User: What surface does this minibinder cover on its target, phosphoribosyl-AMP cyclohydrolase from Pseudomonadota?

Target: MSAKDIWLNKVKWTDDGLVPVIAQDATNGTVLMFAWMNREALKLTSESGEAVYWSRSRKKLWHKGEESGHVQKVKEIRLDCDEDVVLLKVEQIGGIACHTGRNHCFFQKLEKGNWLVVEPILKDPAEIYKK

Starting binder: QRELLEELMRLLAEMLAEEDDGEDDYDEDAALDRGQFTASTIDVVENGDLSPEERATQMAYYRQNAEAGIRATRQLIEGKRRRAAMRRLLQ

Advisor: The modelled site spans loops, strands and short helices in the target's C-terminal portion. It includes a charged stretch from Arg58 to Glu67, a mixed patch from His99 to Phe107, and the tail from Asn114 to Lys131. All structures here, and all verdicts on whether an edit helps, hurts or leaves binding alone, are computed rather than measured.

User: What happens with Y26R and Y61F in the binder?

Advisor: Predicted binding is unchanged. The edits replace an aromatic ring with a positive side chain in helix 2 and remove a hydroxyl in helix 3. Neither this mutant nor the start can be placed reliably on the target, so there are no contacts to compare. The start remains the best design so far.

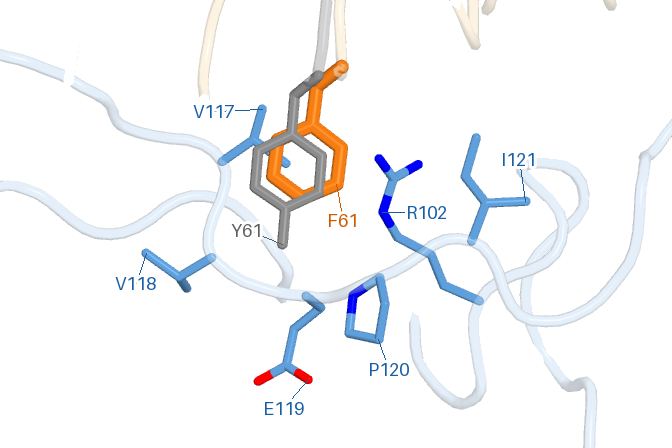
Y61F is shown with the old side chain in gray, the new one in orange, and target residues including Arg102, Val117 and Ile121 in blue. These views use one predicted model apiece and draw its polar contacts as dashes; the text goes by what most predictions agree on, which may be fewer bonds.

User: What about D27V with Q64E?

Advisor: This mutant ranks about level with the start. Val27 in helix 2 rests against the target's Tyr129, and Glu64 in helix 3 against its Ile121. These contacts bring no clear advantage, and neither edit is kept.

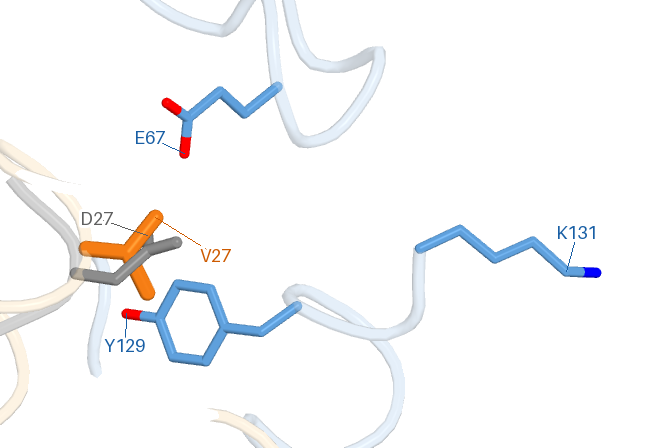
D27V is shown with target residues Glu67, Tyr129 and Lys131.

User: And Y26G with D29R?

Advisor: The pair is predicted to be harmful and is dropped. Without a dependable placement before or after, contacts cannot explain why. Both edits lie in helix 2, where glycine may loosen the helix and the charge reversal may be unwelcome.

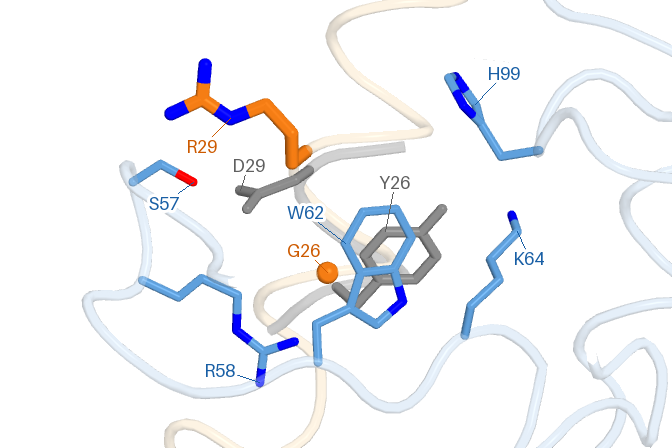
Y26G and D29R are shown with target residues including Arg58, Trp62 and His99.

User: How does R34M fare?

Advisor: Predicted binding is improved, making this the best design so far. The binder now takes a defined position, with Met34 in helix 2 lying against the target's Thr100. A flexible, uncharged side chain plausibly settles against threonine's methyl group more easily than arginine, whose charge is costly to bury.

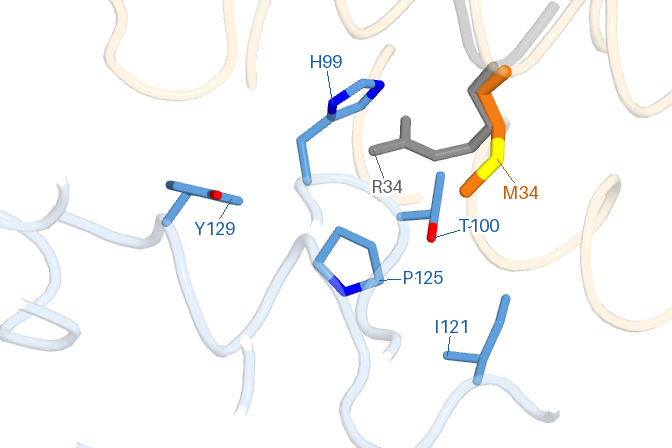
R34M is shown with target residues including His99, Thr100 and Pro125.

User: What if N65W and R71N are added to that?

Advisor: The mutant ranks far lower, and both edits are discarded. Beforehand, the binder's Asn65 hydrogen-bonds to the target's Arg102, and its Arg71 forms a salt bridge with the target's Asp124. Afterwards the placement becomes uncertain. Losing these polar links from helix 3 is a likely cause, though the effects of the bulky tryptophan and the missing charge cannot be separated.

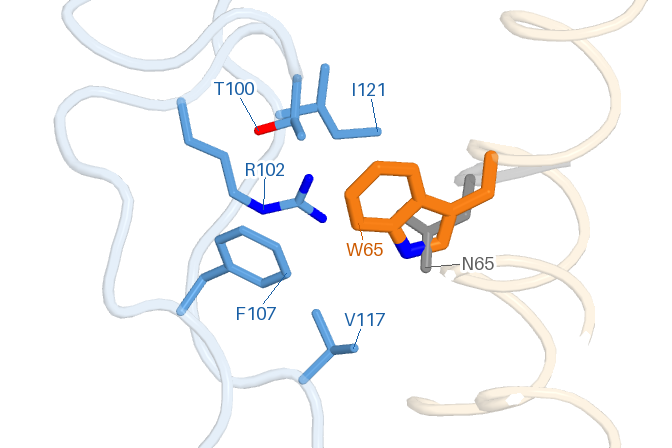
N65W is shown with target residues including Arg102, Phe107 and Ile121.

User: What does A30L do?

Advisor: It reduces predicted binding, so alanine stays. Ala30 in helix 2 sits against the target's His99, whereas the leucine mutant has no well-defined position on the target. The space probably suits a methyl group better than a branched side chain.

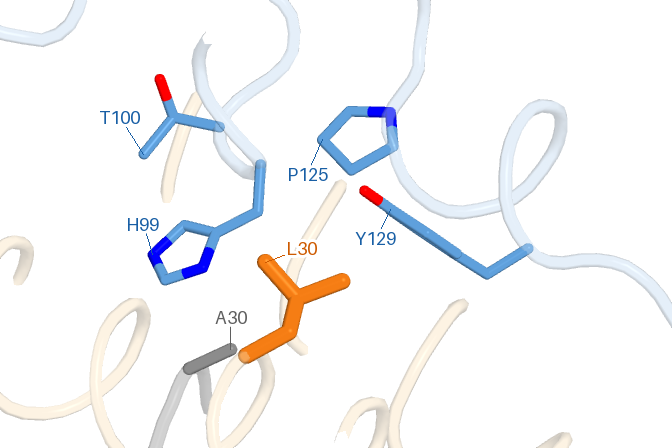
A30L is shown with target residues His99, Thr100, Pro125 and Tyr129.

User: How about Y26E together with A72L?

Advisor: This mutant is expected to be a stronger binder, and both edits join Met34 in the best design so far. The old Tyr26 lies against the target's His99, Pro125 and Tyr129. Glu26 still touches Tyr129, but hydrogen-bonds to the target's Trp62 and the backbone of Gly65. Its own backbone bonds to the target's Glu67, although this brings like charges close.

In helix 3, Ala72 only grazes the target's Pro125 and Ala126, while Leu72 nestles against both and against Tyr129. Nearby, the binder's Asp24 and Asp25 gain salt bridges to the target's Lys131 and Arg58, respectively, as some earlier contacts of binder residues Gly22 and Asp25 disappear. The new polar bonds, the fuller hydrophobic packing or both could account for the gain.

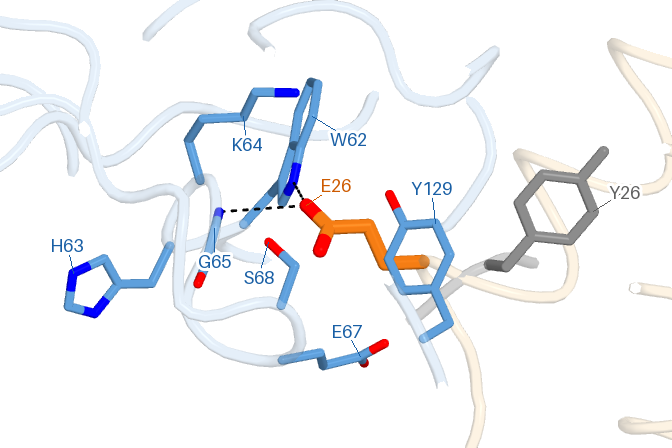
Y26E is shown with target residues including Trp62, Gly65, Glu67 and Tyr129.

User: What is the effect of D49N?

Advisor: It is predicted to be harmless, but offers no gain and is not kept. Asp49, in a binder loop, makes a backbone hydrogen bond to the target's Asn114, which Asn49 merely brushes. That bond and the negative charge seem to matter little.

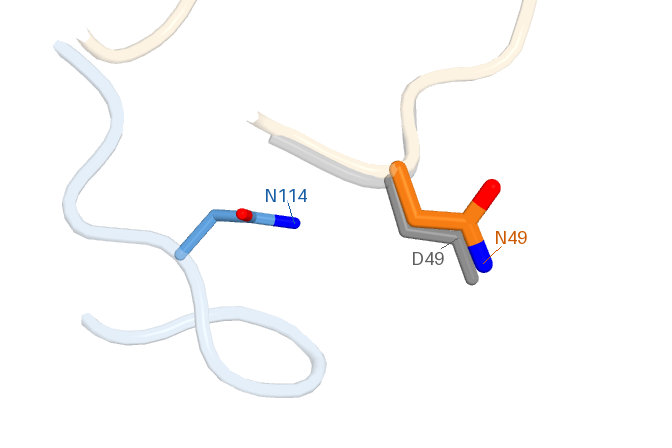
D49N is shown with the target's Asn114.

User: How does A30L behave now that Glu26 and Leu72 are present?

Advisor: It is predicted to destabilize the complex severely and is again rejected. Ala30 here touches both His99 and Tyr129 of the target, and leucine once more leaves the placement unresolved. A loss in both backgrounds strengthens the inference that room is limited.

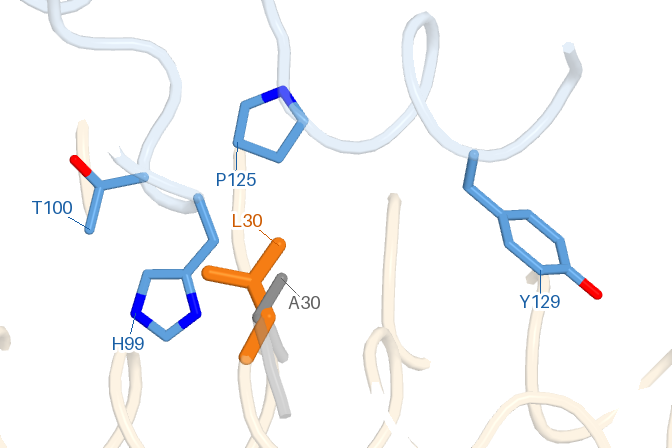
A30L is shown in this background with target residues His99, Thr100, Pro125 and Tyr129.

User: And D27A?

Advisor: The mutant ranks higher and becomes the best design so far. Asp27 has a salt bridge to the target's Lys131, but also sits near its negative Glu67. Ala27 gives up the bridge, keeps contact with the target's Tyr129 and makes a backbone hydrogen bond to Glu67. The binder's Glu26 also gains a bond to Glu67's backbone. Relief from repulsion apparently outweighs both the lost bridge and a new approach of the binder's Arg83 to the similarly charged Lys131.

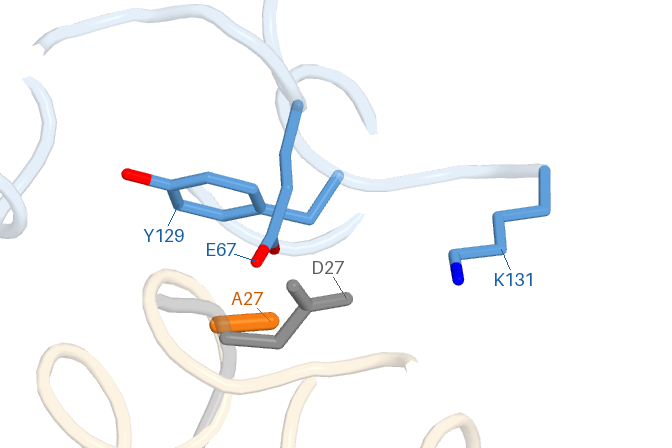
D27A is shown with target residues Glu67, Tyr129 and Lys131.

User: What comes of F37N with N65E?

Advisor: Together they are predicted to be helpful, and both are carried forward. Phe37 in helix 2 contacts the target's Thr100, Arg102 and Phe107, while the smaller Asn37 retains only Phe107. At binder position 65, the hydrogen bond to Arg102 becomes a salt bridge. That charge pairing may more than repay the reduced packing, but this mutant does not isolate either edit.

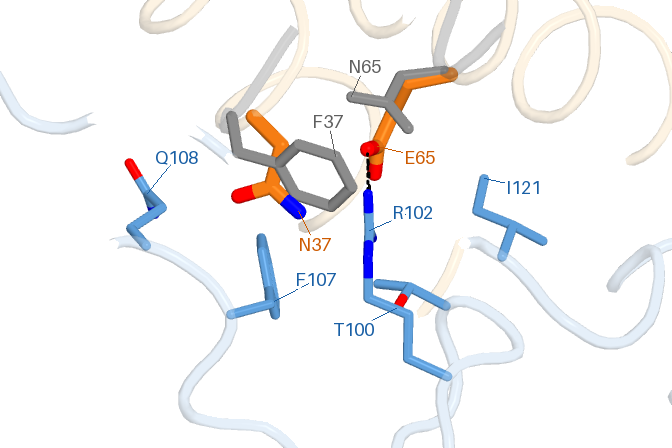
F37N and N65E are shown with target residues including Thr100, Arg102 and Phe107.

User: What if E26Y and N37F restore the original aromatic residues?

Advisor: Predicted binding is reduced, so Glu26 and Asn37 stay. Phe37 regains the target's Thr100. Tyr26 leans on the target's Trp62 and Glu67 and bonds to its Leu61 backbone, but lacks glutamate's hydrogen bonds to Trp62, Gly65 and Tyr129. The salt bridge from the binder's Glu28 to the target's Arg58 also goes. The disrupted polar network is a reasonable explanation, though a cost from Phe37 cannot be excluded.

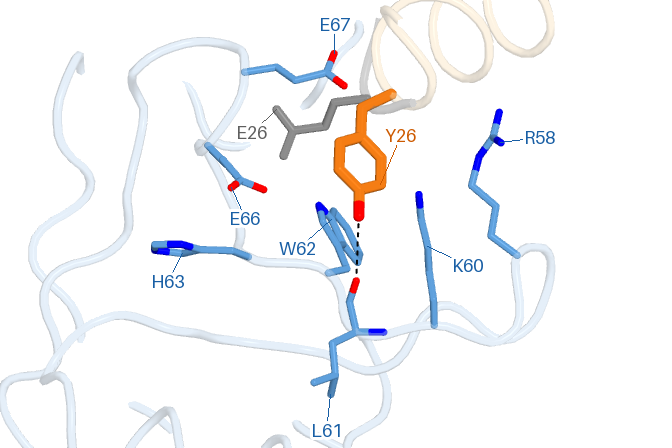
E26Y is shown with target residues including Arg58, Leu61, Trp62 and Glu67.

User: How do D25E and E54K compare?

Advisor: They leave predicted binding essentially unchanged and are not adopted. In helix 2, Glu25 preserves aspartate's salt bridges to the target's Arg58 and Lys60, suggesting that either acid serves. In helix 3, Glu54 scarcely reaches the target's Leu116, while Lys54 pairs with its Glu111. An added salt bridge need not bring a net gain, perhaps because water competes for the charges.

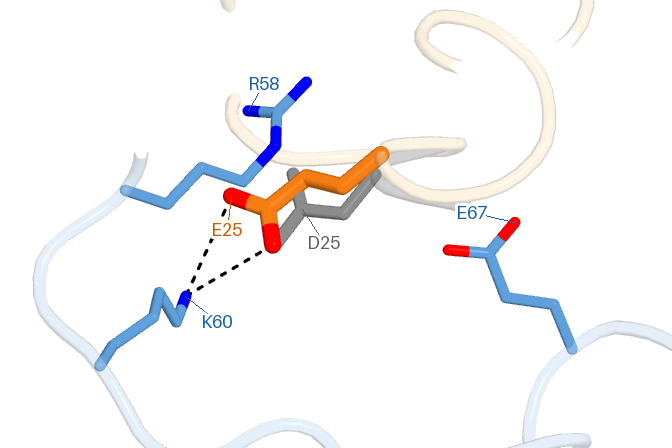
D25E is shown with target residues Arg58, Lys60 and Glu67.

User: What about E65R?

Advisor: This mutant is expected to be a much weaker binder, so glutamate stays. The salt bridge to the target's Arg102 gives way to neighboring positive charges. Arg65 does touch the target's Phe107, but the binder's Met34 loses its contact with Thr100 on the target. As a lone edit, this supports the idea that charge at position 65 matters.

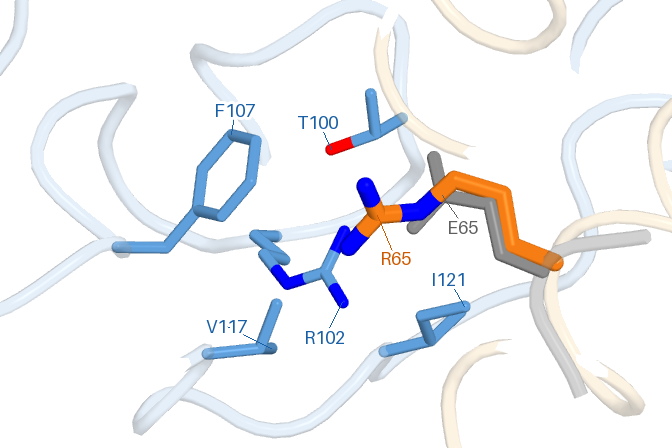
E65R is shown with target residues including Thr100, Arg102 and Phe107.

User: What happens with A27L?

Advisor: It ranks far lower and is set aside. Leu27 keeps alanine's contacts with the target's Glu67 and Tyr129, so its own contacts do not explain the drop. However, the binder's Glu23 and Asp24 lose their links to the target's Lys131, and its Glu26 no longer nestles against Tyr129. The extra bulk may displace these neighbors. Valine was tolerated here earlier, but it is smaller and came with another edit in a different background.

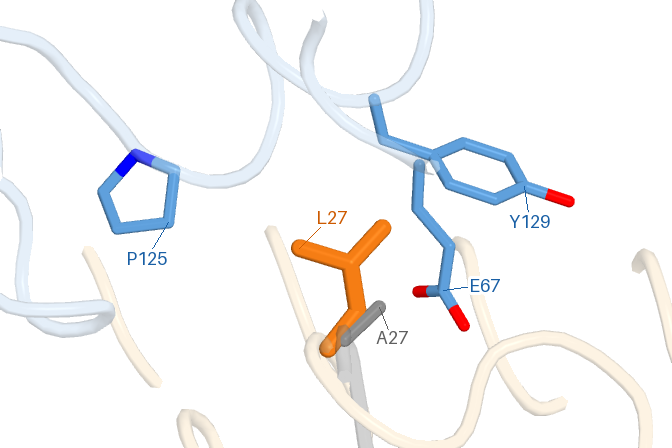
A27L is shown with target residues Glu67, Pro125 and Tyr129.

User: And A30Y with V44L?

Advisor: Predicted binding is sharply reduced, and neither edit is kept. Tyr30 reaches beyond the target's His99 to Cys98, Pro125 and Tyr129, hydrogen-bonding to the Cys98 backbone. Further along helix 2, Val44 only skims the target's Trp115 and Leu116, whereas Leu44 rests on Asn114 and Leu116. Despite these additions, the binder's Met34 loses the target's Thr100. Tyrosine may wedge the helix away, consistent with both A30L mutants, though V44L could contribute.

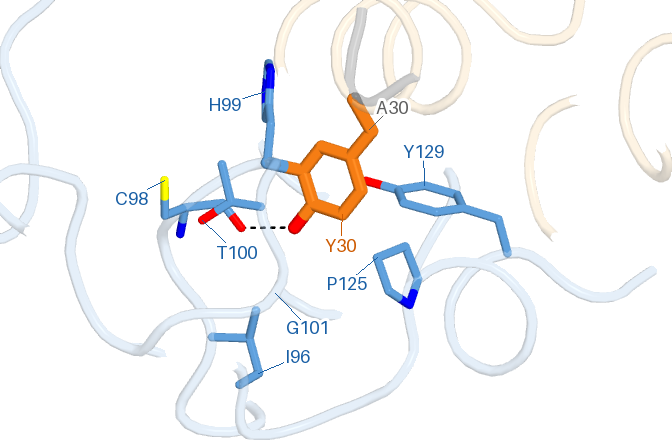
A30Y is shown with target residues including Cys98, His99, Pro125 and Tyr129.

User: Which design is best overall?

Advisor: The one carrying Y26E, D27A, R34M, F37N, N65E and A72L ranks far higher than the start and has a confidently predicted interface.

Its sequence is: QRELLEELMRLLAEMLAEEDDGEDDEAEDAALDMGQNTASTIDVVENGDLSPEERATQMAYYRQEAEAGIRLTRQLIEGKRRRAAMRRLLQ

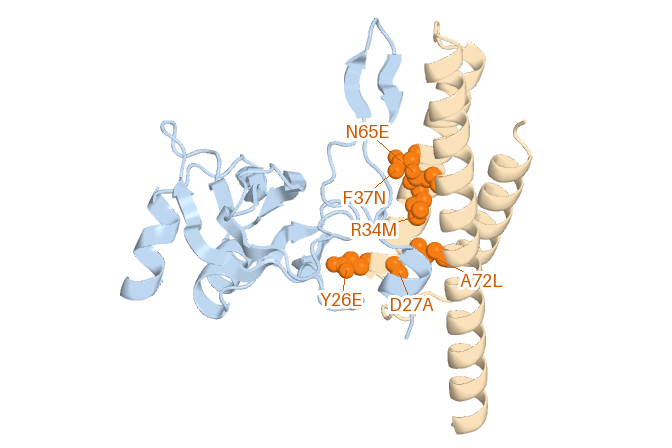
The whole final complex is shown with the target in pale blue, the binder in pale orange and side chains that differ from the start as orange spheres.

User: What does this target want from a binder?

Advisor: The predictions favor an acidic beginning to helix 2. Binder residues Asp25, Glu28 and Asp29 pair with the target's Arg58, the adjacent Asp24 reaches its Lys131, and Glu26 hydrogen-bonds to its Trp62, Gly65 and Tyr129. Binder positions 27 and 30 do best as small alanines, facing the target's Tyr129 and His99, while a hydrophobic Met34 covers its Thr100 and Pro125.

On helix 3, they favor complementary charges, with Glu65 opposite the target's Arg102 and Arg71 opposite its Asp124. A nonpolar Leu72 fits against the target's Pro125, Ala126 and Tyr129, though its separate contribution is untested. They argue against bulky side chains at binder positions 27 and 30, a negative charge at 27 and a positive charge at 65.